# A nanobody against a dioxygenase ferredoxin, mutant by mutant

We start with a 119-residue nanobody, modelled against a patch of strands, loops and helix on the ferredoxin subunit of phenylpropionate dioxygenase.

Here is the target: MSEQWVCAGHAGALSEDTPIEFKRTDGVEIGIYRVGDEVYALENVCPHAYALLTQGFVDEGTVECPLHEAVFDIRTGECLKGPGGRALKQYAVRLAGEEIQIKVE

And here is the starting nanobody: EVQLVESGGGLVQAGGSLRLSCAASGFAVSKSYIGWYRQAPGKQRVVVASINRRGRTFYPDSVKGRFTISRDNAKNTVYLQMNSLKPEDTAVYYCAKRDRDGGEHYSHWGQGTQVTVSS

Structure prediction before any mutation:
């Protein structure tokens, strides 16, 4: 009850290789991914330079930045390959029926 | 067998336009991550446009607003429309399908097509 969730998209638009982009009202850009039966939400701007990760190559639980090909683990946000850098921030996300919801912070 | 064949390169004056084509076989462009890359003499190959499986596009700042990637799923072909060309755009242009096997990322490259922009 004290937690607020907002609609970020429809589950039908989300598959393992077709992530969804969501922009919060405060301007934060979030990428939403499906891996197996789970959904994940990560910071969508690559830490190395402005490029949206959801525009990149998504495969087998990883996302590759389209600009310099840095690779991140979708489940943890960890940088697996590329220039040294921090992990992506993770966001709370859930499926409520056919609705994808992001937790308001 | 995955194959990509680029065409449409040539000589063009600065300010002009060219449209490159990438004819694909052995896979469906509609279900693939495809990029256009260029390599000028003595330089590394760099991305200039990409389109992901969802159809979302990416452009580096150096070409944003001038280059447009698109695909024609019926013809299994990817295009690069290049407008407002500059001498700095002179390079061999390649299309590539990005792929992953066993945790390794790799690309299937075409042969390249030369674009030369004269002043």
């Amino acid at each position: 009850m004290s937690e607020q969730w907002v609609c970020a998209g429809h589950a039908g638009a989300l598959s393992e290789d077709t992530p969804i982009e969501f922009k919060r009202t405060d301007g934060v850009e979030i990428g939403i991914y499906r891996v197996g039966d789970e959904v994940y939400a990560l910071e969508n701007v690559c830490p190395h330079a402005y490029a949206l990760l959801t525009q990149g190559f998504v495969d087998e639980g990883t996302v590759e930045c389209p600009l310099h090909e840095a690779v991140f683990d979708i489940r943890t946000g960890e940088c697996l390959k590329g220039p040294g850098g921090r992990a992506l921030k993770q966001y709370a996300v859930r499926l409520a029926g056919e609705e994808i919801q992001i937790k308001v912070e | 067998e995955v194959q990509l064949v680029e065409s449409g390169g040539g000589l063009v004056q600065a300010g002009g336009s060219l449209r490159l084509s990438c004819a694909a076989s052995g896979f469906a462009v509609s279900k693939s991550y495809i990029g256009w890359y260029r390599q000028a003499p003595g330089k590394q190959r760099v991305v200039v446009a990409s389109i992901n499986r969802r159809g979302r596009t990416f452009y580096p700042d150096s070409v944003k607003g001038r280059f447009t990637i698109s695909r024609d799923n019926a013809k299994n072909t990817v295009y690069l429309q290049m407008n407002s060309l500059k001498p700095e755009d002179t390079a061999v242009y390649y299309c590539a399908k990005r792929d992953r096997d066993g945790g390794e990322h790799y690309s299937h490259w075409g042969q390249g097509t030369q674009v030369t922009v004269s002043s």

Residues are numbered sequentially along each chain, not by an antibody scheme. The nanobody surrounds target F57 with Y33 from CDR1 and R98, R100 and H105 from CDR3. In CDR2, binder F58 rests against target A51, P66 and L67, while arginines from CDR2 and CDR3 pair with the target's acidic side chains.

We compare each mutant with the baseline, the best design up to that point. All the structures and outcomes are computed predictions, and none has been checked by experiment.

## 1. R53->K/H105->I

With R53->K/H105->I, predicted binding is far stronger, and this mutant becomes the baseline. Lysine keeps the salt bridge to target D17 but gives up arginine's links to target D59 and the V58 backbone, while binder R100 picks up D59. Isoleucine stays against target F57 and E64, without histidine's hydrogen bond to E64 or contact with V71. Binder R54 also gains contact with target P19. We can't say which replacement earns the gain.

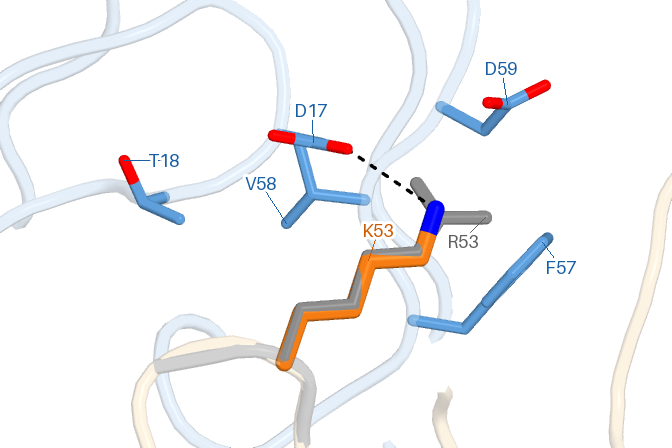
R53->K, with the old side chain gray, the new one orange, and target residues including D17, V58 and D59 blue. The close-ups each come from a single predicted structure, whose polar contacts are dashed; the discussion ignores those that don't recur across predictions.

## 2. Y33->A/T57->L

Y33->A/T57->L comes out far behind in the prediction. In the baseline, binder Y33 lies against target G56 and F57, and the backbone of binder T57 hydrogen-bonds to target Q55. The mutant can't be placed reliably on the target. Removing the aromatic ring is a plausible cause, though leucine may contribute.

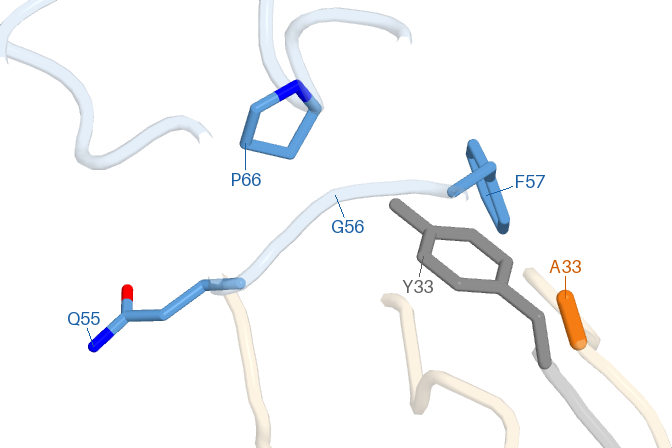
Y33->A beside target Q55, G56, F57 and P66.

## 3. T57->H/F58->W

The CDR2 pair T57->H/F58->W is far inferior by the score. Histidine only grazes target Q55, and the backbone hydrogen bond is gone. Tryptophan meets target A51, P66 and L67, just as phenylalanine does. Perhaps the larger ring fits that patch less comfortably, but we can't separate the replacements.

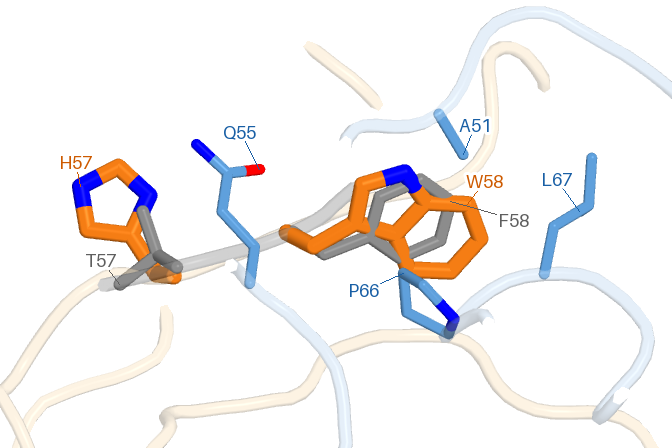
T57->H/F58->W with target A51, Q55, P66 and L67.

## 4. F58->I

Now take F58->I alone: predicted binding is much weaker. Where phenylalanine covers target A51, P66 and L67, isoleucine leaves us without a trustworthy pose. Both are hydrophobic, so the patch probably needs a particular shape, a flat ring that can lie against proline and leucine.

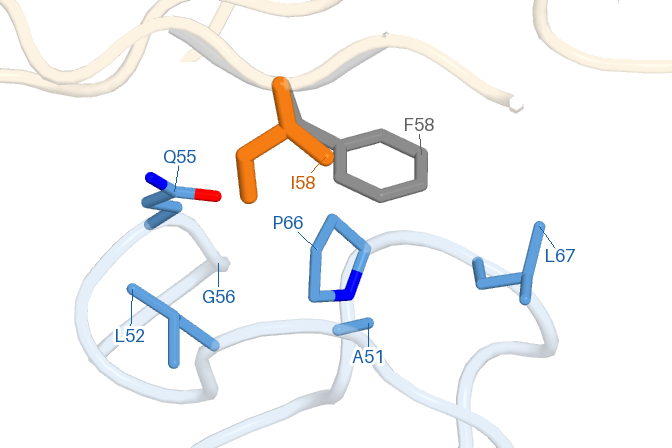
F58->I, laid onto the baseline's pose, near target A51, P66 and L67.

## 5. T57->P

T57->P comes out ahead in the prediction, and we carry it forward. Threonine's backbone hydrogen bond to target Q55 gives way to a glancing contact, and binder R54 stops packing against target P19. The contacts don't explain the gain. Proline restricts backbone motion, so it may help hold neighbouring binder F58 in place.

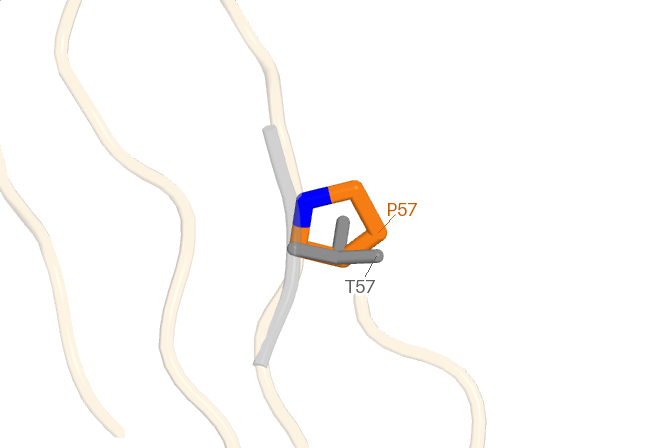
T57->P, with no target residue close enough to be drawn.

## 6. Y33->I

By the score, Y33->I is far inferior to the baseline. Tyrosine rests on target G56 and F57, whereas the isoleucine mutant finds no dependable placement. This time position 33 is isolated. Glycine leaves the target backbone exposed, and a broad ring probably covers it better than a short, branched side chain.

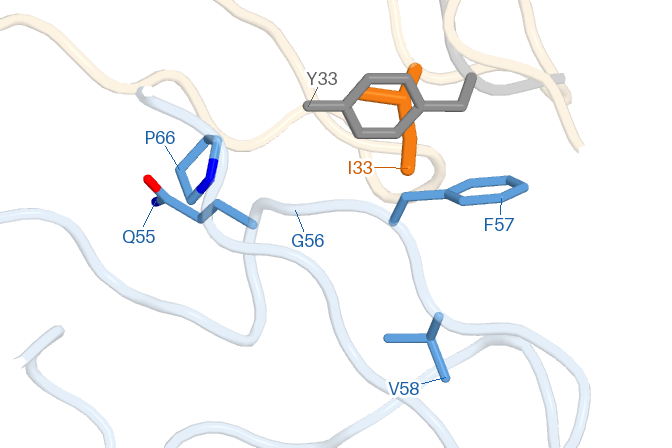
Y33->I facing target G56, F57 and their neighbours.

## 7. Y33->D/R54->L

For Y33->D/R54->L, predicted binding is weaker. Aspartate still touches target F57 but no longer G56. Leucine lies against target T18 and P19, without arginine's hydrogen bonds to A13, T18 and P19. Binder K53 also loses its salt bridges, which in this baseline reach target D17 and D59. Either replacement could be responsible, and it is unclear why this mutant keeps a pose when Y33->I doesn't.

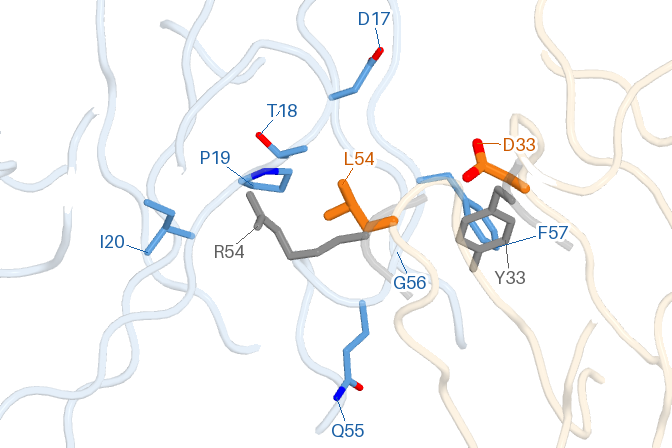
Y33->D/R54->L among target T18, P19, G56 and F57.

## 8. N52->F/I105->N

N52->F/I105->N comes out about level in the prediction, so the baseline stays. Binder position 52 trades a hydrogen bond to the target's T54 backbone and contact with Q55 for packing against D17 and V58. Asparagine at 105 keeps contact with target F57 and E64 and adds a hydrogen bond to E64. Elsewhere, binder E104 gains a salt bridge to target K81, while binder R54 loses some bonds to the target backbone. Gains and losses may cancel.

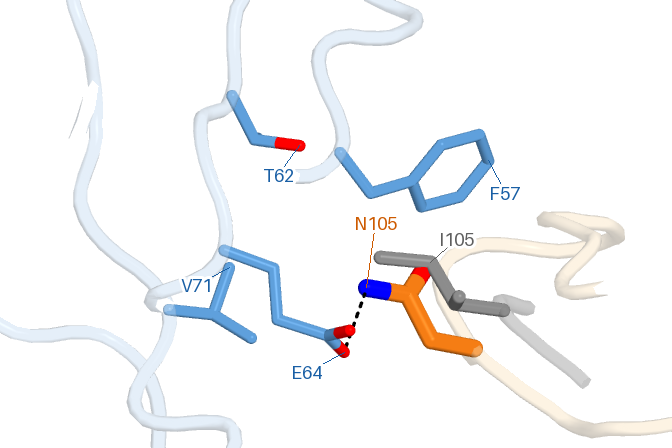
I105->N next to target F57, T62, E64 and V71.

## 9. R98->L

R98->L makes predicted binding far weaker. The arginine does double duty, lying against target F57 while forming salt bridges with target E64 and E69. With leucine, no convincing complex emerges. Hydrophobic bulk alone seems a poor substitute for reach and positive charge in this acidic corner.

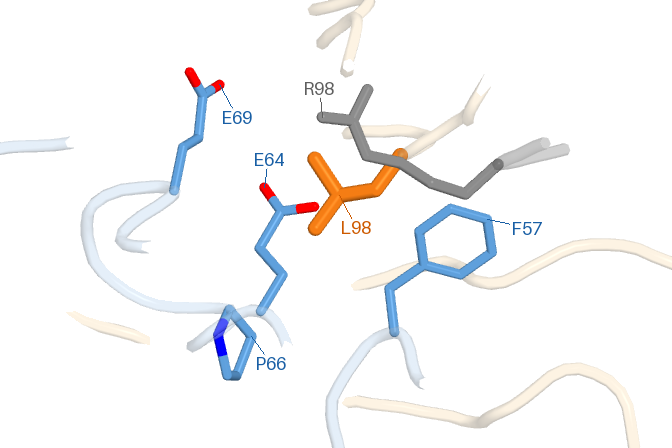
R98->L near target F57, E64 and E69.

## 10. S50->N/R100->T

The mutant S50->N/R100->T falls behind in the prediction. Serine only brushes the target, while asparagine hydrogen-bonds to the backbone of target P66. Threonine stays against target D59 and E60, bonding to D59, but lacks arginine's salt bridges and its hydrogen bond to T62. Binder D99 now sits near the like-charged target D59, and binder V47 and K53 lose their links to target L67 and D59, respectively. Poorer charge matching may contribute, although neither replacement is isolated.

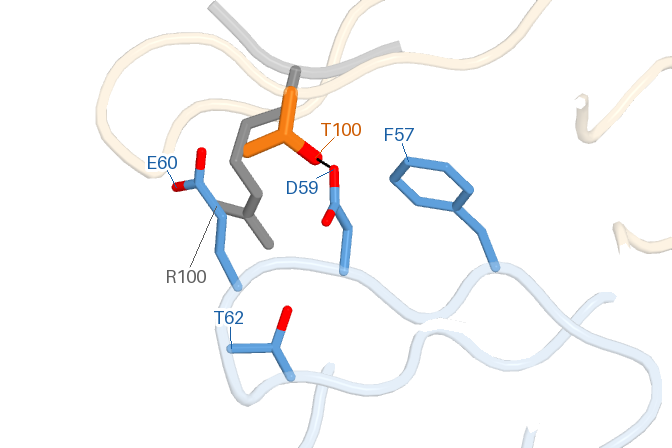
R100->T alongside target D59, E60 and T62.

## 11. N52->L/R98->L

N52->L/R98->L is far inferior by the score. The pose is too uncertain to tell us what becomes of asparagine's contacts with target T54 and Q55, or arginine's with F57, E64 and E69. Since R98->L is already very costly alone, we learn little about leucine at 52.

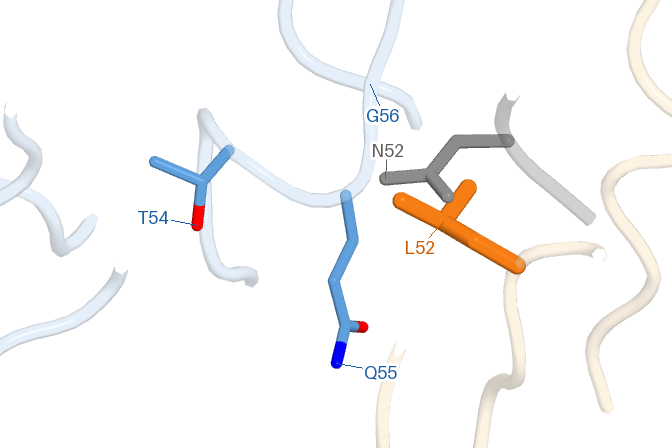
N52->L beside target T54, Q55 and G56.

## 12. R54->N/D99->F

With R54->N/D99->F, the mutant is superior by the score, and both replacements enter the baseline. Asparagine keeps contact with target T18 but drops arginine's hydrogen bonds. Phenylalanine, like the aspartate it replaces, hardly reaches target F57. Binder K53 gains a hydrogen bond to the target's V58 backbone, and binder R100 loses its packing against target D59. Removing a negative charge near an acidic surface might help, but neither replacement can take the credit alone.

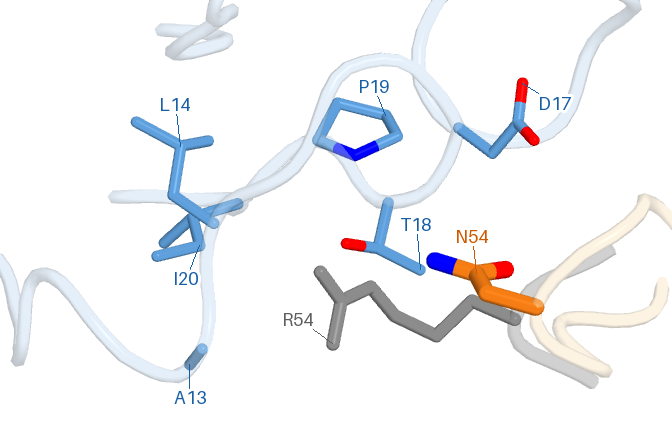
R54->N with target A13, D17, T18 and P19.

## 13. Y33->F/R98->E

Y33->F/R98->E lands far behind in the prediction. We have no reliable pose, so we can't tell whether phenylalanine keeps tyrosine's place on target G56 and F57. Glutamate puts a negative charge where arginine pairs with target E64 and E69. Given R98->L, that reversal is the likelier culprit, and the value of tyrosine's hydroxyl remains open.

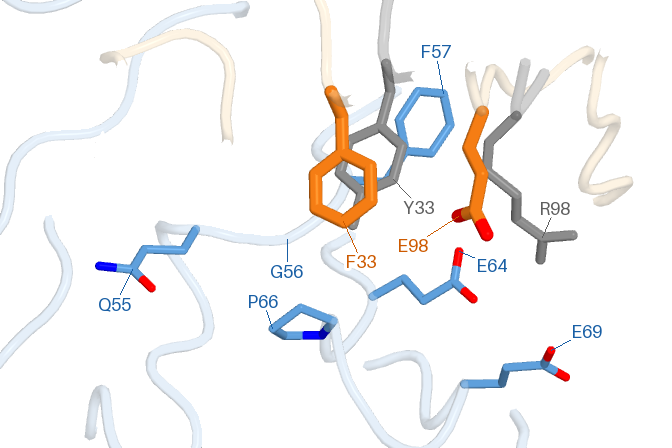
Y33->F/R98->E near target G56, F57, E64 and E69.

## 14. F58->W/R100->Y

For F58->W/R100->Y, predicted binding is much weaker. Tryptophan keeps phenylalanine's partners and adds target Q55, but binder V47 loses target L67, and binder K53 loses the contact it now has with target F57. Tyrosine lies against target F57, D59 and E60 and retains the hydrogen bond to T62, without the salt bridges. Both tryptophan mutants fare badly, which suggests crowding at 58, though each carries another replacement.

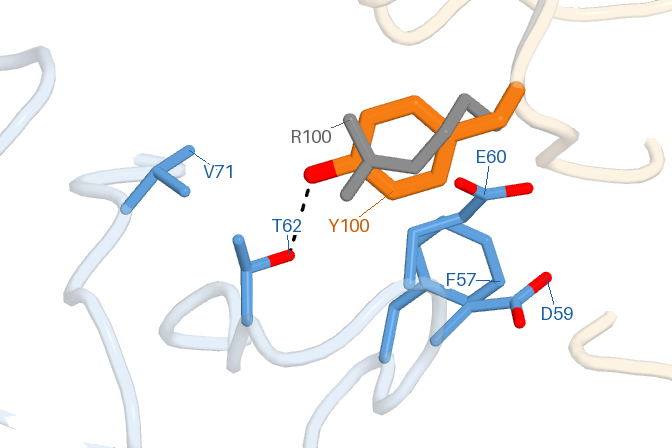
R100->Y among target F57, D59, E60 and T62.

## 15. R100->K

R100->K leaves predicted binding about the same, and the baseline keeps arginine. Lysine makes no salt bridges with target D59 and E60, but packs against them and F57, hydrogen-bonding to the D59 and E60 backbone and to T62. Binder I105 also gains contact with target V71. Apparently a long, positive side chain can serve here without those particular salt bridges.

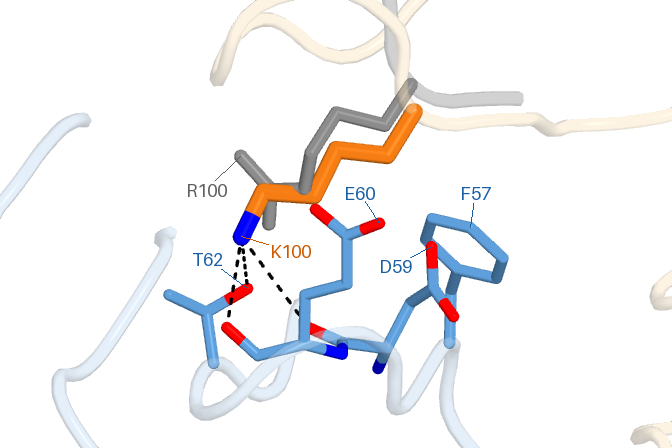
R100->K beside target F57, D59, E60 and T62.

## 16. P57->T/F58->I

P57->T/F58->I comes out far behind in the prediction. Threonine, like proline, only skims target Q55, and isoleucine does reach target A51, P66 and L67. Although binder N54 gains a hydrogen bond to target T18, binder N52 and K53 lose theirs to the target backbone, and K53 leaves target F57. The outcome agrees with the single replacements at both positions, and suggests that touching the same residues needn't mean fitting them equally well.

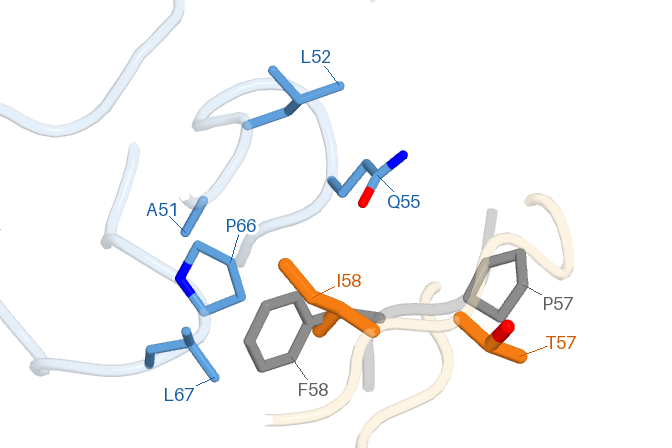
P57->T/F58->I with target A51, Q55, P66 and L67.

## 17. N52->D/R56->F

N52->D/R56->F is far inferior by the score. Aspartate loses asparagine's hydrogen bond to the target's T54 backbone and its packing against Q55. Phenylalanine makes no lasting contact, whereas arginine pairs with target E21 and lies against Q55. Binder N54 gains hydrogen bonds to target D17 and T18, while binder K53 loses target F57. Both replacements make the nanobody more negative, which probably suits this acidic surface poorly.

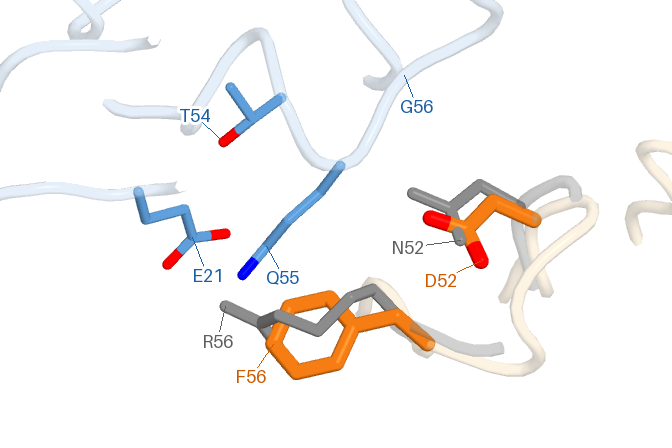
N52->D/R56->F facing target E21, T54, Q55 and G56.

## What this target wants

The best design overall is mutant 12, which carries R53->K/R54->N/T57->P/D99->F/H105->I. Its interface is confidently modelled, and its predicted binding is far stronger than the starting design's.

Here is its sequence: EVQLVESGGGLVQAGGSLRLSCAASGFAVSKSYIGWYRQAPGKQRVVVASINKNGRPFYPDSVKGRFTISRDNAKNTVYLQMNSLKPEDTAVYYCAKRFRDGGEIYSHWGQGTQVTVSS

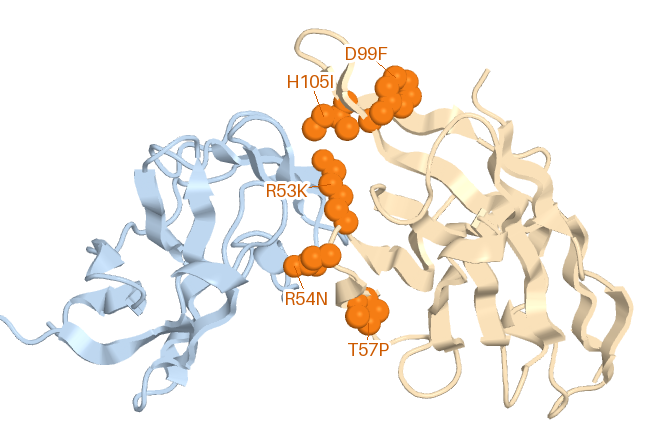
The whole final complex, with the target pale blue, the binder pale orange, and side chains that differ from the start as orange spheres.

The predictions favor aromatic packing bordered by positive charge. The clearest evidence is for binder Y33 over target G56 and F57, binder F58 on target A51, P66 and L67, and binder R98 reaching target E64 and E69. An aliphatic replacement at any of these is very costly on its own.

Around that core, they favor proline at binder position 57 and a long, positive side chain at 100, either arginine or lysine. Binder K53 and R56 meet further target acids, and a neutral residue at 52 seems preferable to an acidic one. Those preferences rest on paired replacements, as does the case for binder N54, F99 and I105.

What the predictions advise against is removing the rings at binder positions 33 and 58, giving up the arginine at 98 and, more tentatively, enlarging 58 to tryptophan or bringing new negative charge to this already acidic face.